# Design review: a minibinder against a head-tail adaptor protein

Target, the head-tail adaptor protein: MTLMFFQSVTRVRAPVTEDRYHNKKRDWGSAQHAQIDGVNVQPAGAPVRSEEGTDDRQTTVTSWVLQTPEGVDLDLLETDRIIFDGMTMEVDGKVARWPDPFGPGVHHAEARLKEID

Starting minibinder, 74 residues: DAFLAELGILLNSYMMMLERGFRKLAAATGRATIADLRRKIRALIREMIRQVRKLIRKHIRDERARAQGRPRSQ

Co-folded model of the target and the binder:
């Protein structure tokens, strides 16, 4: 069985600026948008419903995984955001690059994404 | 279930790499090339098994931590 790589996402990359107190901030108003085609995006786990009787204070967090096909790397930084299917997501951790076990270089890339809305 | 989702994601990555390996094996000529591909495929399967075992151990640790943090149910 082969994963299907038909999906597209938008990468949002904001420049870093510093204020007078040396606090770094992202300037999302100046963010550059780039389309990344030919990927697979899937849920990373089951969503947890809030509002059942015992966990009314719990907020459902949906996590996702983006994977590239064989021979494709991913131009994505941990500070970038991803827009997919109306969701804005942030990179959770680092982009994993799976080494090619049959040659040099990267076989494919994988990024963990977390909704920020 | 988060464990099953993570297991599926892990297996997807190894299946992609194994598919590449089997495709190369099917097209290979020469006994040295075939032997090399077989060795690499076997190593990849062994690595997959190691990673699955790590995921299972992490799942068991996570279940123990949740049980310690939950109120008594009985």
């Amino acid at each position: 069985m082969t994963l299907m790589f038909f999906q597209s996402v938008t990468r949002v990359r904001a420049p870093v600026t510093e204020d007078r107190y040396h606090n770094k901030k992202r300037d999302w108003g100046s963010a550059q948008h780039a389309q990344i085609d030919g990927v697979n995006v899937q849920p990373a786990g089951a969503p947890v419903r809030s509002e059942e009787g015992t966990d009314d204070r719990q907020t459902t967090v949906t996590s996702w995984v983006l994977q590239t096909p064989e021979g494709v790397d991913l131009d994505l930084l941990e500070t970038d955001r991803i827009i997919f299917d109306g969701m804005t997501m942030e990179v959770d951790g680092k982009v994993a690059r799976w080494p090619d076990p049959f040659g040099p270089g990267v076989h494919h890339a994988e990024a963990r994404l977390k909704e920020i809305d | 279930d988060a464990f099953l989702a993570e297991l599926g994601i892990l297996l997807n990555s190894y299946m992609m790499m194994l598919e590449r390996g089997f495709r190369k094996l099917a097209a290979a000529t020469g006994r040295a090339t075939i032997a090399d591909l077989r060795r690499k495929i076997r190593a990849l399967i062994r690595e997959m098994i190691r990673q699955v075992r790590k995921l299972i151990r992490k799942h068991i640790r996570d279940e123990r931590a949740r049980a310690q943090g939950r109120p008594r149910s009985q």

The site spanned several target strands and their neighbouring loops. The binder's first helix ran from target Ala44, Val65 and Arg112, past Trp98 and His108, to the acidic Glu70 and Asp100. Its second helix rested against the target loop bearing Pro101 and Phe102.

All structures and binding effects described here were computed, and however plausible, they were never measured. Each design was compared with the template, meaning the best binder up to that point, and its swaps were kept only if it became the new template.

## The central strands

The first design had methionine in place of Ser13, a first-helix residue that hydrogen-bonded to target Gln67 and His108 and lay against Trp98. Predicted binding was sharply reduced, and no reliable bound arrangement emerged. Methionine probably left those polar target groups without a suitable partner.

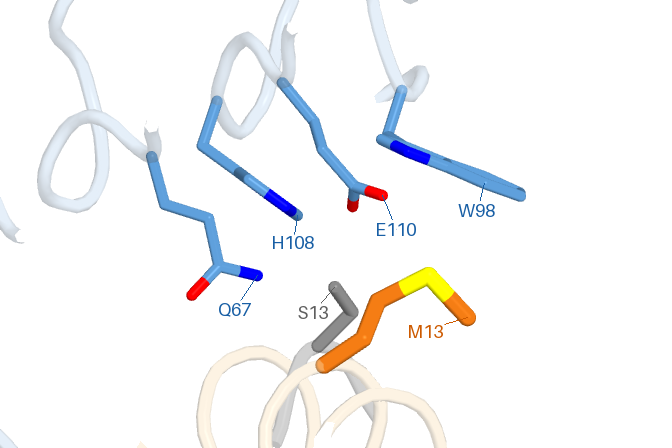
Methionine in place of Ser13 near target Gln67, Trp98 and His108, with the old side chain gray, the new one orange and target residues blue. In every panel, a dashed line is a polar contact in that particular model; the text follows the consensus of the predictions, so the two can differ.

Next came arginine in place of Ile9, which sat against target Gln42, Ala44 and Val65. The modelled interface deteriorated. Arginine hydrogen-bonded to the backbone of target Ala44 but came close to target Arg112, while binder Glu6 lost its salt bridge to that residue and binder Ser13 its bond to target Gln67. Charge repulsion was a likely cause.

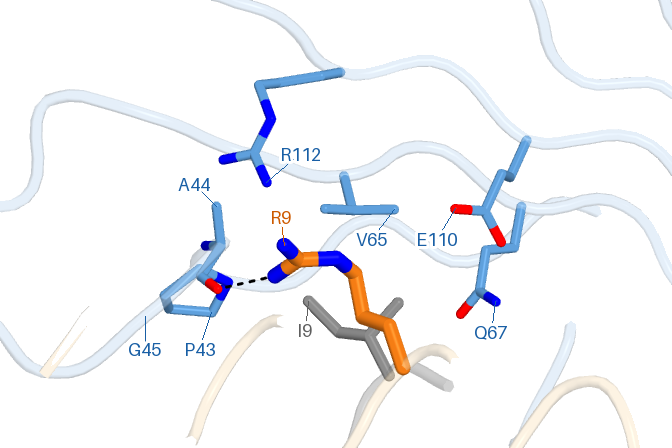
Arginine in place of Ile9, with target Ala44, Val65, Gln67 and Arg112.

Tryptophan in place of Leu10 altered a residue that only grazed target Trp98. The result was a large predicted loss, and the binder could not be placed with confidence. There may have been too little room for the broad indole ring.

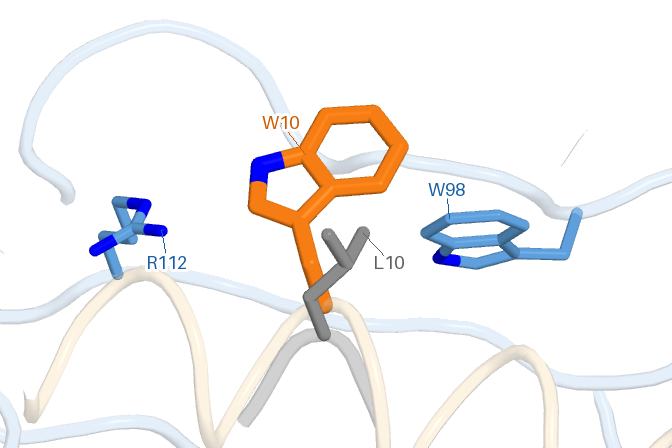
Tryptophan in place of Leu10, with target Trp98 and Arg112.

## The binder's N-terminal end

One design combined glutamate in place of Asp1, which had no lasting target contact, with glycine in place of Ala5, which touched target Ala44. It was predicted to bind more weakly. Binder Glu1 just brushed target Ala46, and the glycine held no steady contact. Losing a methyl group and loosening the helix could account for this, though the swaps were not separated.

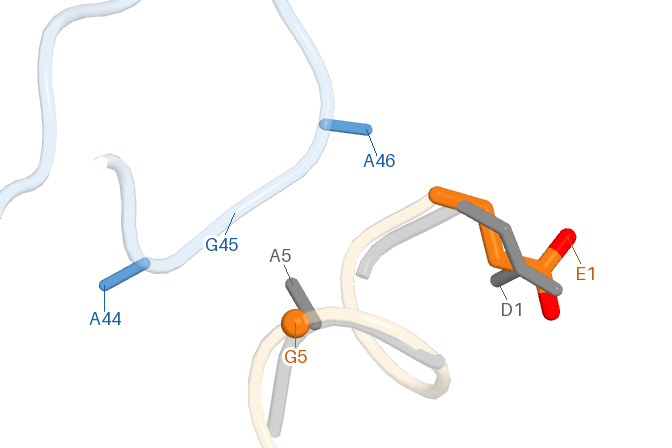
Glycine in place of Ala5 and glutamate in place of Asp1, with target Ala44, Gly45 and Ala46.

Serine in place of Asp1 changed the same free terminal residue alone. This swap was predicted to strengthen binding, and the design became the template. Serine made no steady target contact either, so the contacts did not explain the gain.

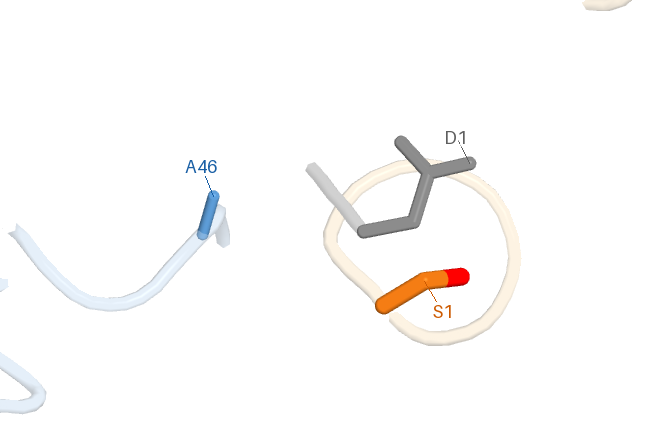
Serine in place of Asp1, with target Ala46.

## Along the first helix and its flanks

Valine in place of Tyr14 was paired with tryptophan in place of Gly21. The tyrosine had leaned on target Trp98, and the glycine had lightly touched target Phe102. The modelled interface deteriorated severely, leaving no dependable pose. Lost aromatic packing, crowding near the target loop, or both could have been responsible.

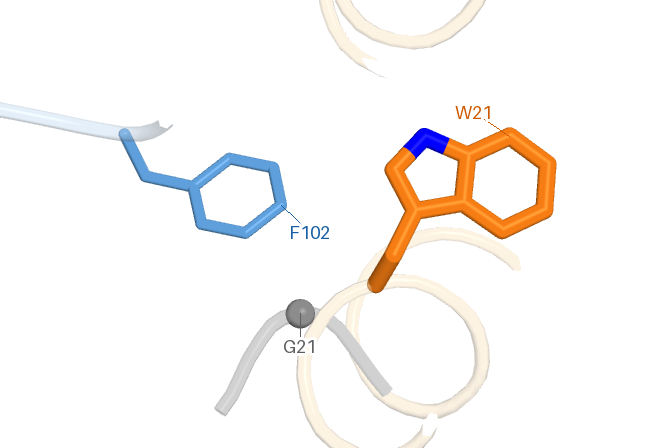
Tryptophan in place of Gly21, with target Phe102.

Another design carried glutamate in place of Asn12, which contacted target Leu3, and arginine in place of Lys24, which contacted target Phe102. Predicted binding was greatly reduced. The glutamate hydrogen-bonded to target Gln42 and the arginine to the backbone of target Phe102. However, the binder's Glu6 salt bridge disappeared, and its Met16 and Met17 lost contact with target Phe5 and His108, respectively. The new bonds apparently did not repay these losses.

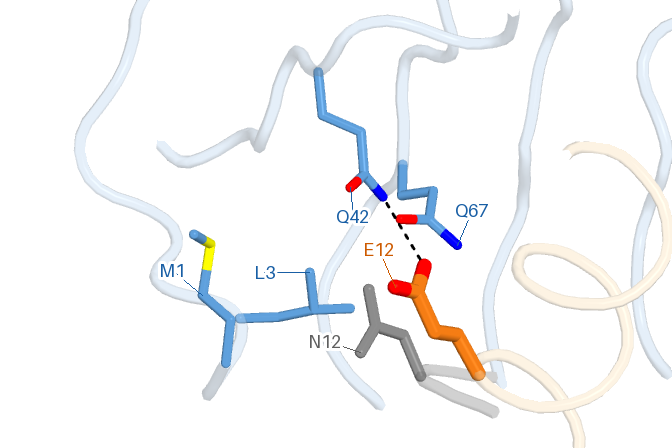
Glutamate in place of Asn12, with target Met1, Leu3, Gln42 and Gln67.

Glutamate in place of Ile9 and valine in place of Ser13 together changed the packing on target Ala44 and Val65 and the hydrogen-bonding position by Gln67 and His108. A large predicted loss followed, without a trustworthy model of the complex. Plausibly, a charge suited the nonpolar patch poorly and valine could not replace the hydroxyl, but neither effect was isolated.

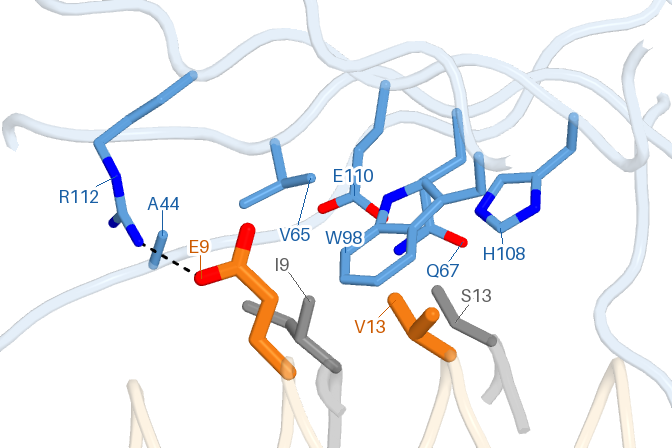
Glutamate in place of Ile9 and valine in place of Ser13, with target Ala44, Val65, Gln67 and His108.

Aspartate in place of Glu6 shortened the salt-bridge partner of target Arg112, while serine in place of Leu37 changed a second-helix residue that skimmed target Phe102. The pair was predicted to weaken binding greatly. Both contacts survived, so they offered no explanation. The binder's own fold may have suffered, since both new residues favor helices less than the old ones.

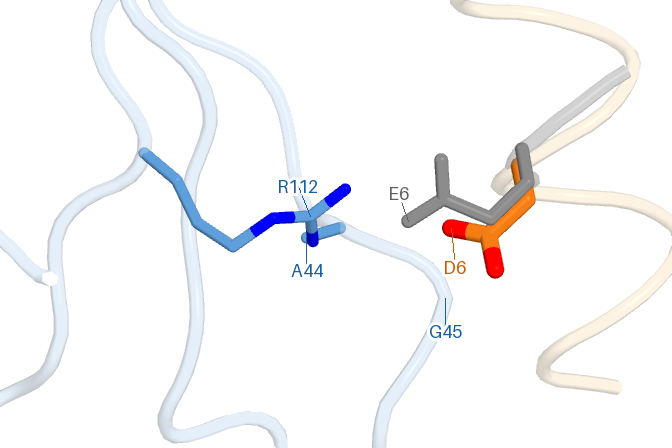
Aspartate in place of Glu6, with target Ala44, Gly45 and Arg112.

## The charged patches at either end

Leucine in place of Ala2 accompanied valine in place of Arg20. The alanine had nestled against target Gly45 and Ala46, and the arginine had formed salt bridges with target Glu70 and Asp100 while touching Phe102. This design was predicted to bind far more weakly, and its placement was uncertain. Either added bulk at the helix tip or a nonpolar group facing the acids might have been the cause.

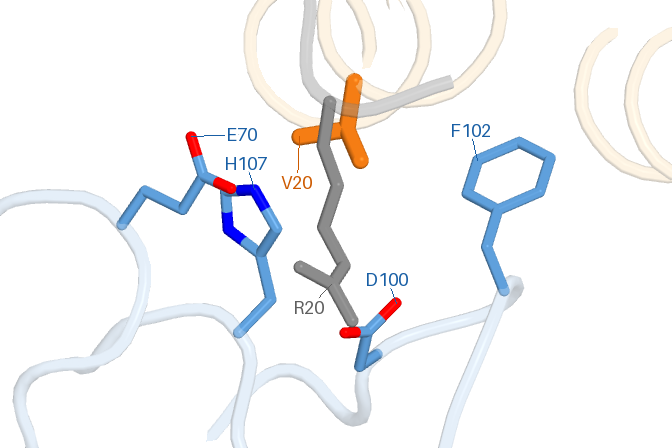
Valine in place of Arg20, with target Glu70, Asp100, Phe102 and His107.

Serine in place of Arg20 changed that partner of target Glu70 and Asp100 on its own. Predicted binding was essentially unchanged, and the template kept arginine. Serine hydrogen-bonded to target Glu70 and His107; binder Met16 gained contact with target Pro69, while binder Asn12 lost target Leu3. The hydrogen bonds seemed able to stand in for the salt bridges.

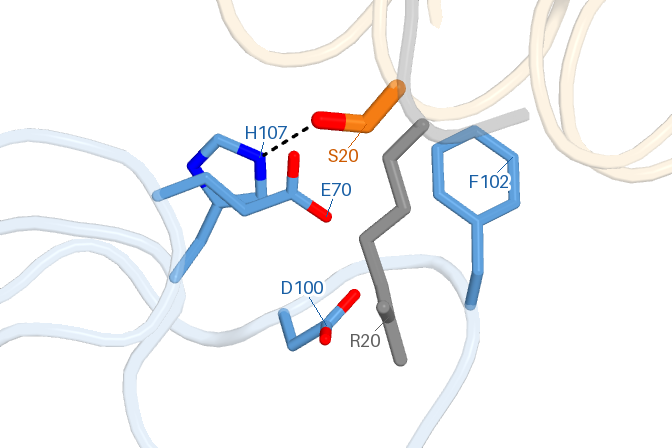
Serine in place of Arg20, with target Glu70, Asp100, Phe102 and His107.

The next design had lysine in place of Met16, which lay among target Leu3, Phe5 and His108, and proline in place of the salt-bridging Arg20. The predicted loss was large, with no credible docking. Lysine would bring charge into a largely nonpolar patch and proline tends to break helices, so either might have sufficed.

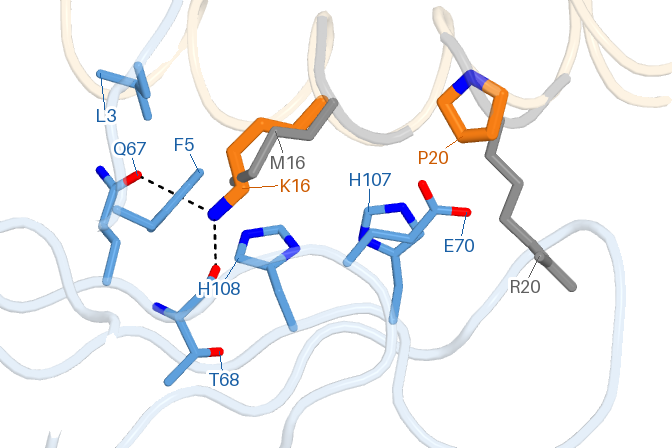
Lysine in place of Met16 and proline in place of Arg20, with target Leu3, Phe5, Glu70, His107 and His108.

At the other end, methionine in place of Glu6 put a neutral side chain opposite target Arg112. Predicted binding was reduced. Methionine still lay against the arginine but could form no salt bridge, suggesting that the negative charge contributed something packing could not.

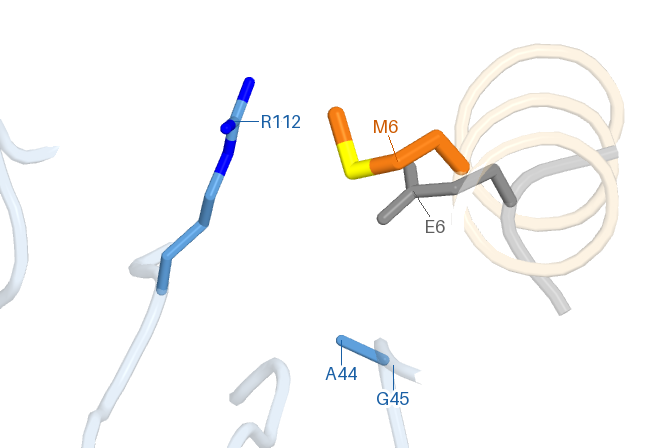
Methionine in place of Glu6, with target Ala44, Gly45 and Arg112.

Methionine in place of Arg20, facing target Glu70 and Asp100, was combined with tryptophan in place of Lys40, a second-helix contact of target Phe102. The modelled interface deteriorated badly, and no pose was convincing. Unlike serine, methionine offered the acids no hydrogen-bond donor, although the bulky tryptophan could equally have been at fault.

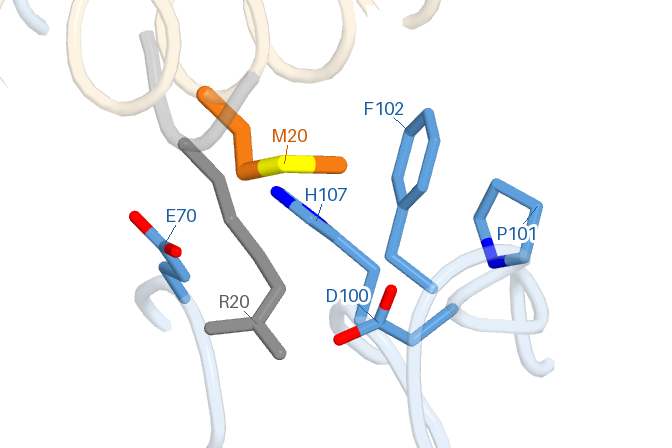
Methionine in place of Arg20, with target Glu70, Asp100, Phe102 and His107.

## The strand face and its bordering loops

Asparagine in place of Gly8, which had no steady target contact, came with arginine in place of Ser13, the hydrogen-bond partner of target Gln67 and His108. The design was predicted to bind more tightly and became the template, retaining Ser1.

Binder Asn8 hydrogen-bonded to target Gln42. Binder Arg13 lay along target Trp98 and formed a salt bridge with Glu110, despite the nearby positive charge of target Arg112. Binder Arg20 gained contact with target His107, whereas binder Tyr14 and Met17 left target Trp98, and Met17 also left target His108. The new polar contacts probably outweighed the lost packing, though this design alone could not divide the credit between the swaps.

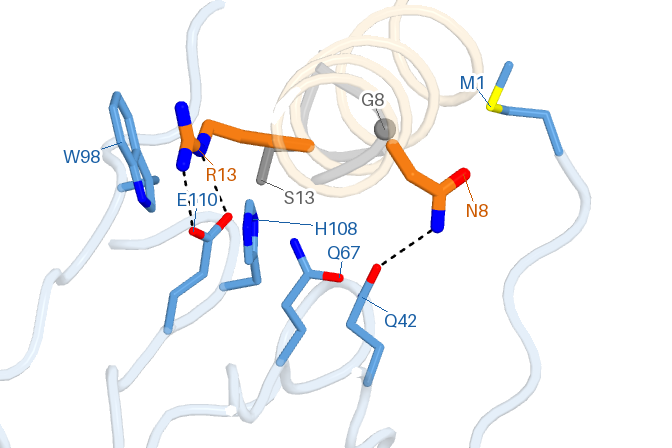
Arginine in place of Ser13 and asparagine in place of Gly8, with target Gln42, Gln67, Trp98, His108 and Glu110.

Phenylalanine in place of Gly21 added a ring where the binder had scarcely reached target Phe102. The swap was predicted to weaken binding substantially. The ring met target Pro101 and Phe102, and contacts appeared elsewhere with target Met1, Ala46 and Pro69. Yet binder Met17 lost its packing against target Pro101, as did binder Arg20 against target Asp100 and His107. The ring may have wedged the helix out of position.

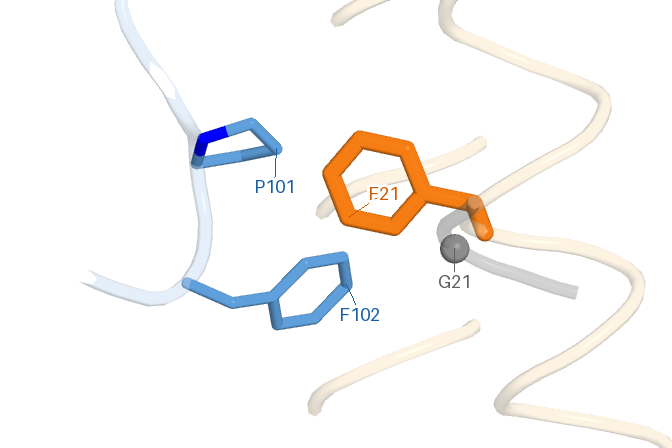
Phenylalanine in place of Gly21, with target Pro101 and Phe102.

Histidine in place of Ala5 enlarged the side chain resting on target Ala44. Predicted binding stayed about the same, and the template kept alanine. Histidine touched target Pro43 as well as Ala44, so this edge appeared to accept extra bulk without rewarding it.

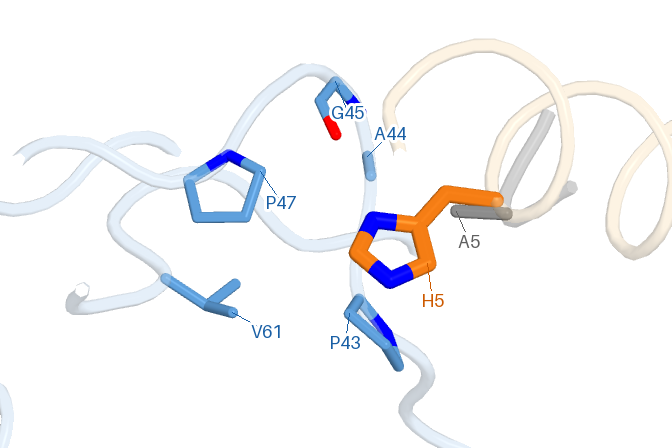
Histidine in place of Ala5, with target Pro43, Ala44 and Gly45.

Alanine in place of Arg13 trimmed the side chain that lay on target Trp98 and paired with Glu110. Predicted binding fell steeply. Alanine still touched target Trp98, binder Tyr14 and Met17 returned to that ring, and binder Arg20 regained target Phe102. The salt bridge was gone, however, and binder Ile9 lost target Gln42. Since binder Asn8 remained, the arginine itself evidently mattered in this template. Together with the methionine and valine designs, this suggested that position 13 needed a polar group able to reach a target partner.

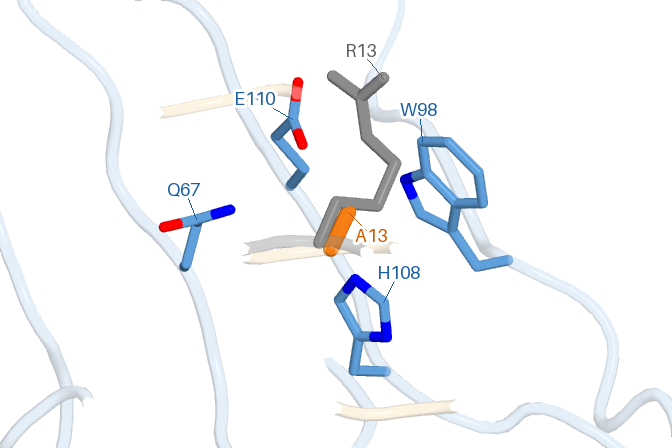
Alanine in place of Arg13, with target Gln67, Trp98, His108 and Glu110.

## The whole interface

The best design overall had serine in place of Asp1, asparagine in place of Gly8 and arginine in place of Ser13. Its interface was modelled with confidence, and it was predicted to bind far more tightly than the starting binder.

Final sequence: SAFLAELNILLNRYMMMLERGFRKLAAATGRATIADLRRKIRALIREMIRQVRKLIRKHIRDERARAQGRPRSQ

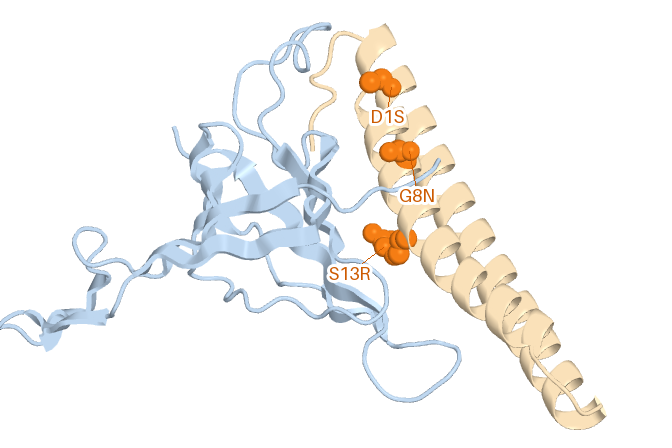
The final complex, with the target pale blue, the binder pale orange and the side chains that differ from the start as orange spheres.

The predictions favored a first helix that matched the target's alternating polar and nonpolar patches. Its polar positions were glutamate at 6 facing target Arg112 and arginine at 13 facing target Trp98 and Glu110, with asparagines at 8 and 12 beside target Gln42. Position 20 accepted arginine or serine, both able to engage target Glu70. Nonpolar packing came from binder Ile9, Met16 and Met17, while binder Lys24, Lys40, Ile41 and Leu44 surrounded target Phe102; of these, only Ile9 was varied alone. Serine was preferred to aspartate at position 1, and alanine or histidine served at 5.

The predictions disfavored large rings at binder positions 10 and 21, a positive charge at 9, a nonpolar residue at 13 and removal of the acid at 6. Paired swaps gave less certain grounds for avoiding a negative charge at 9, lysine at 16, nonpolar residues at 20 and new helix-weakening residues.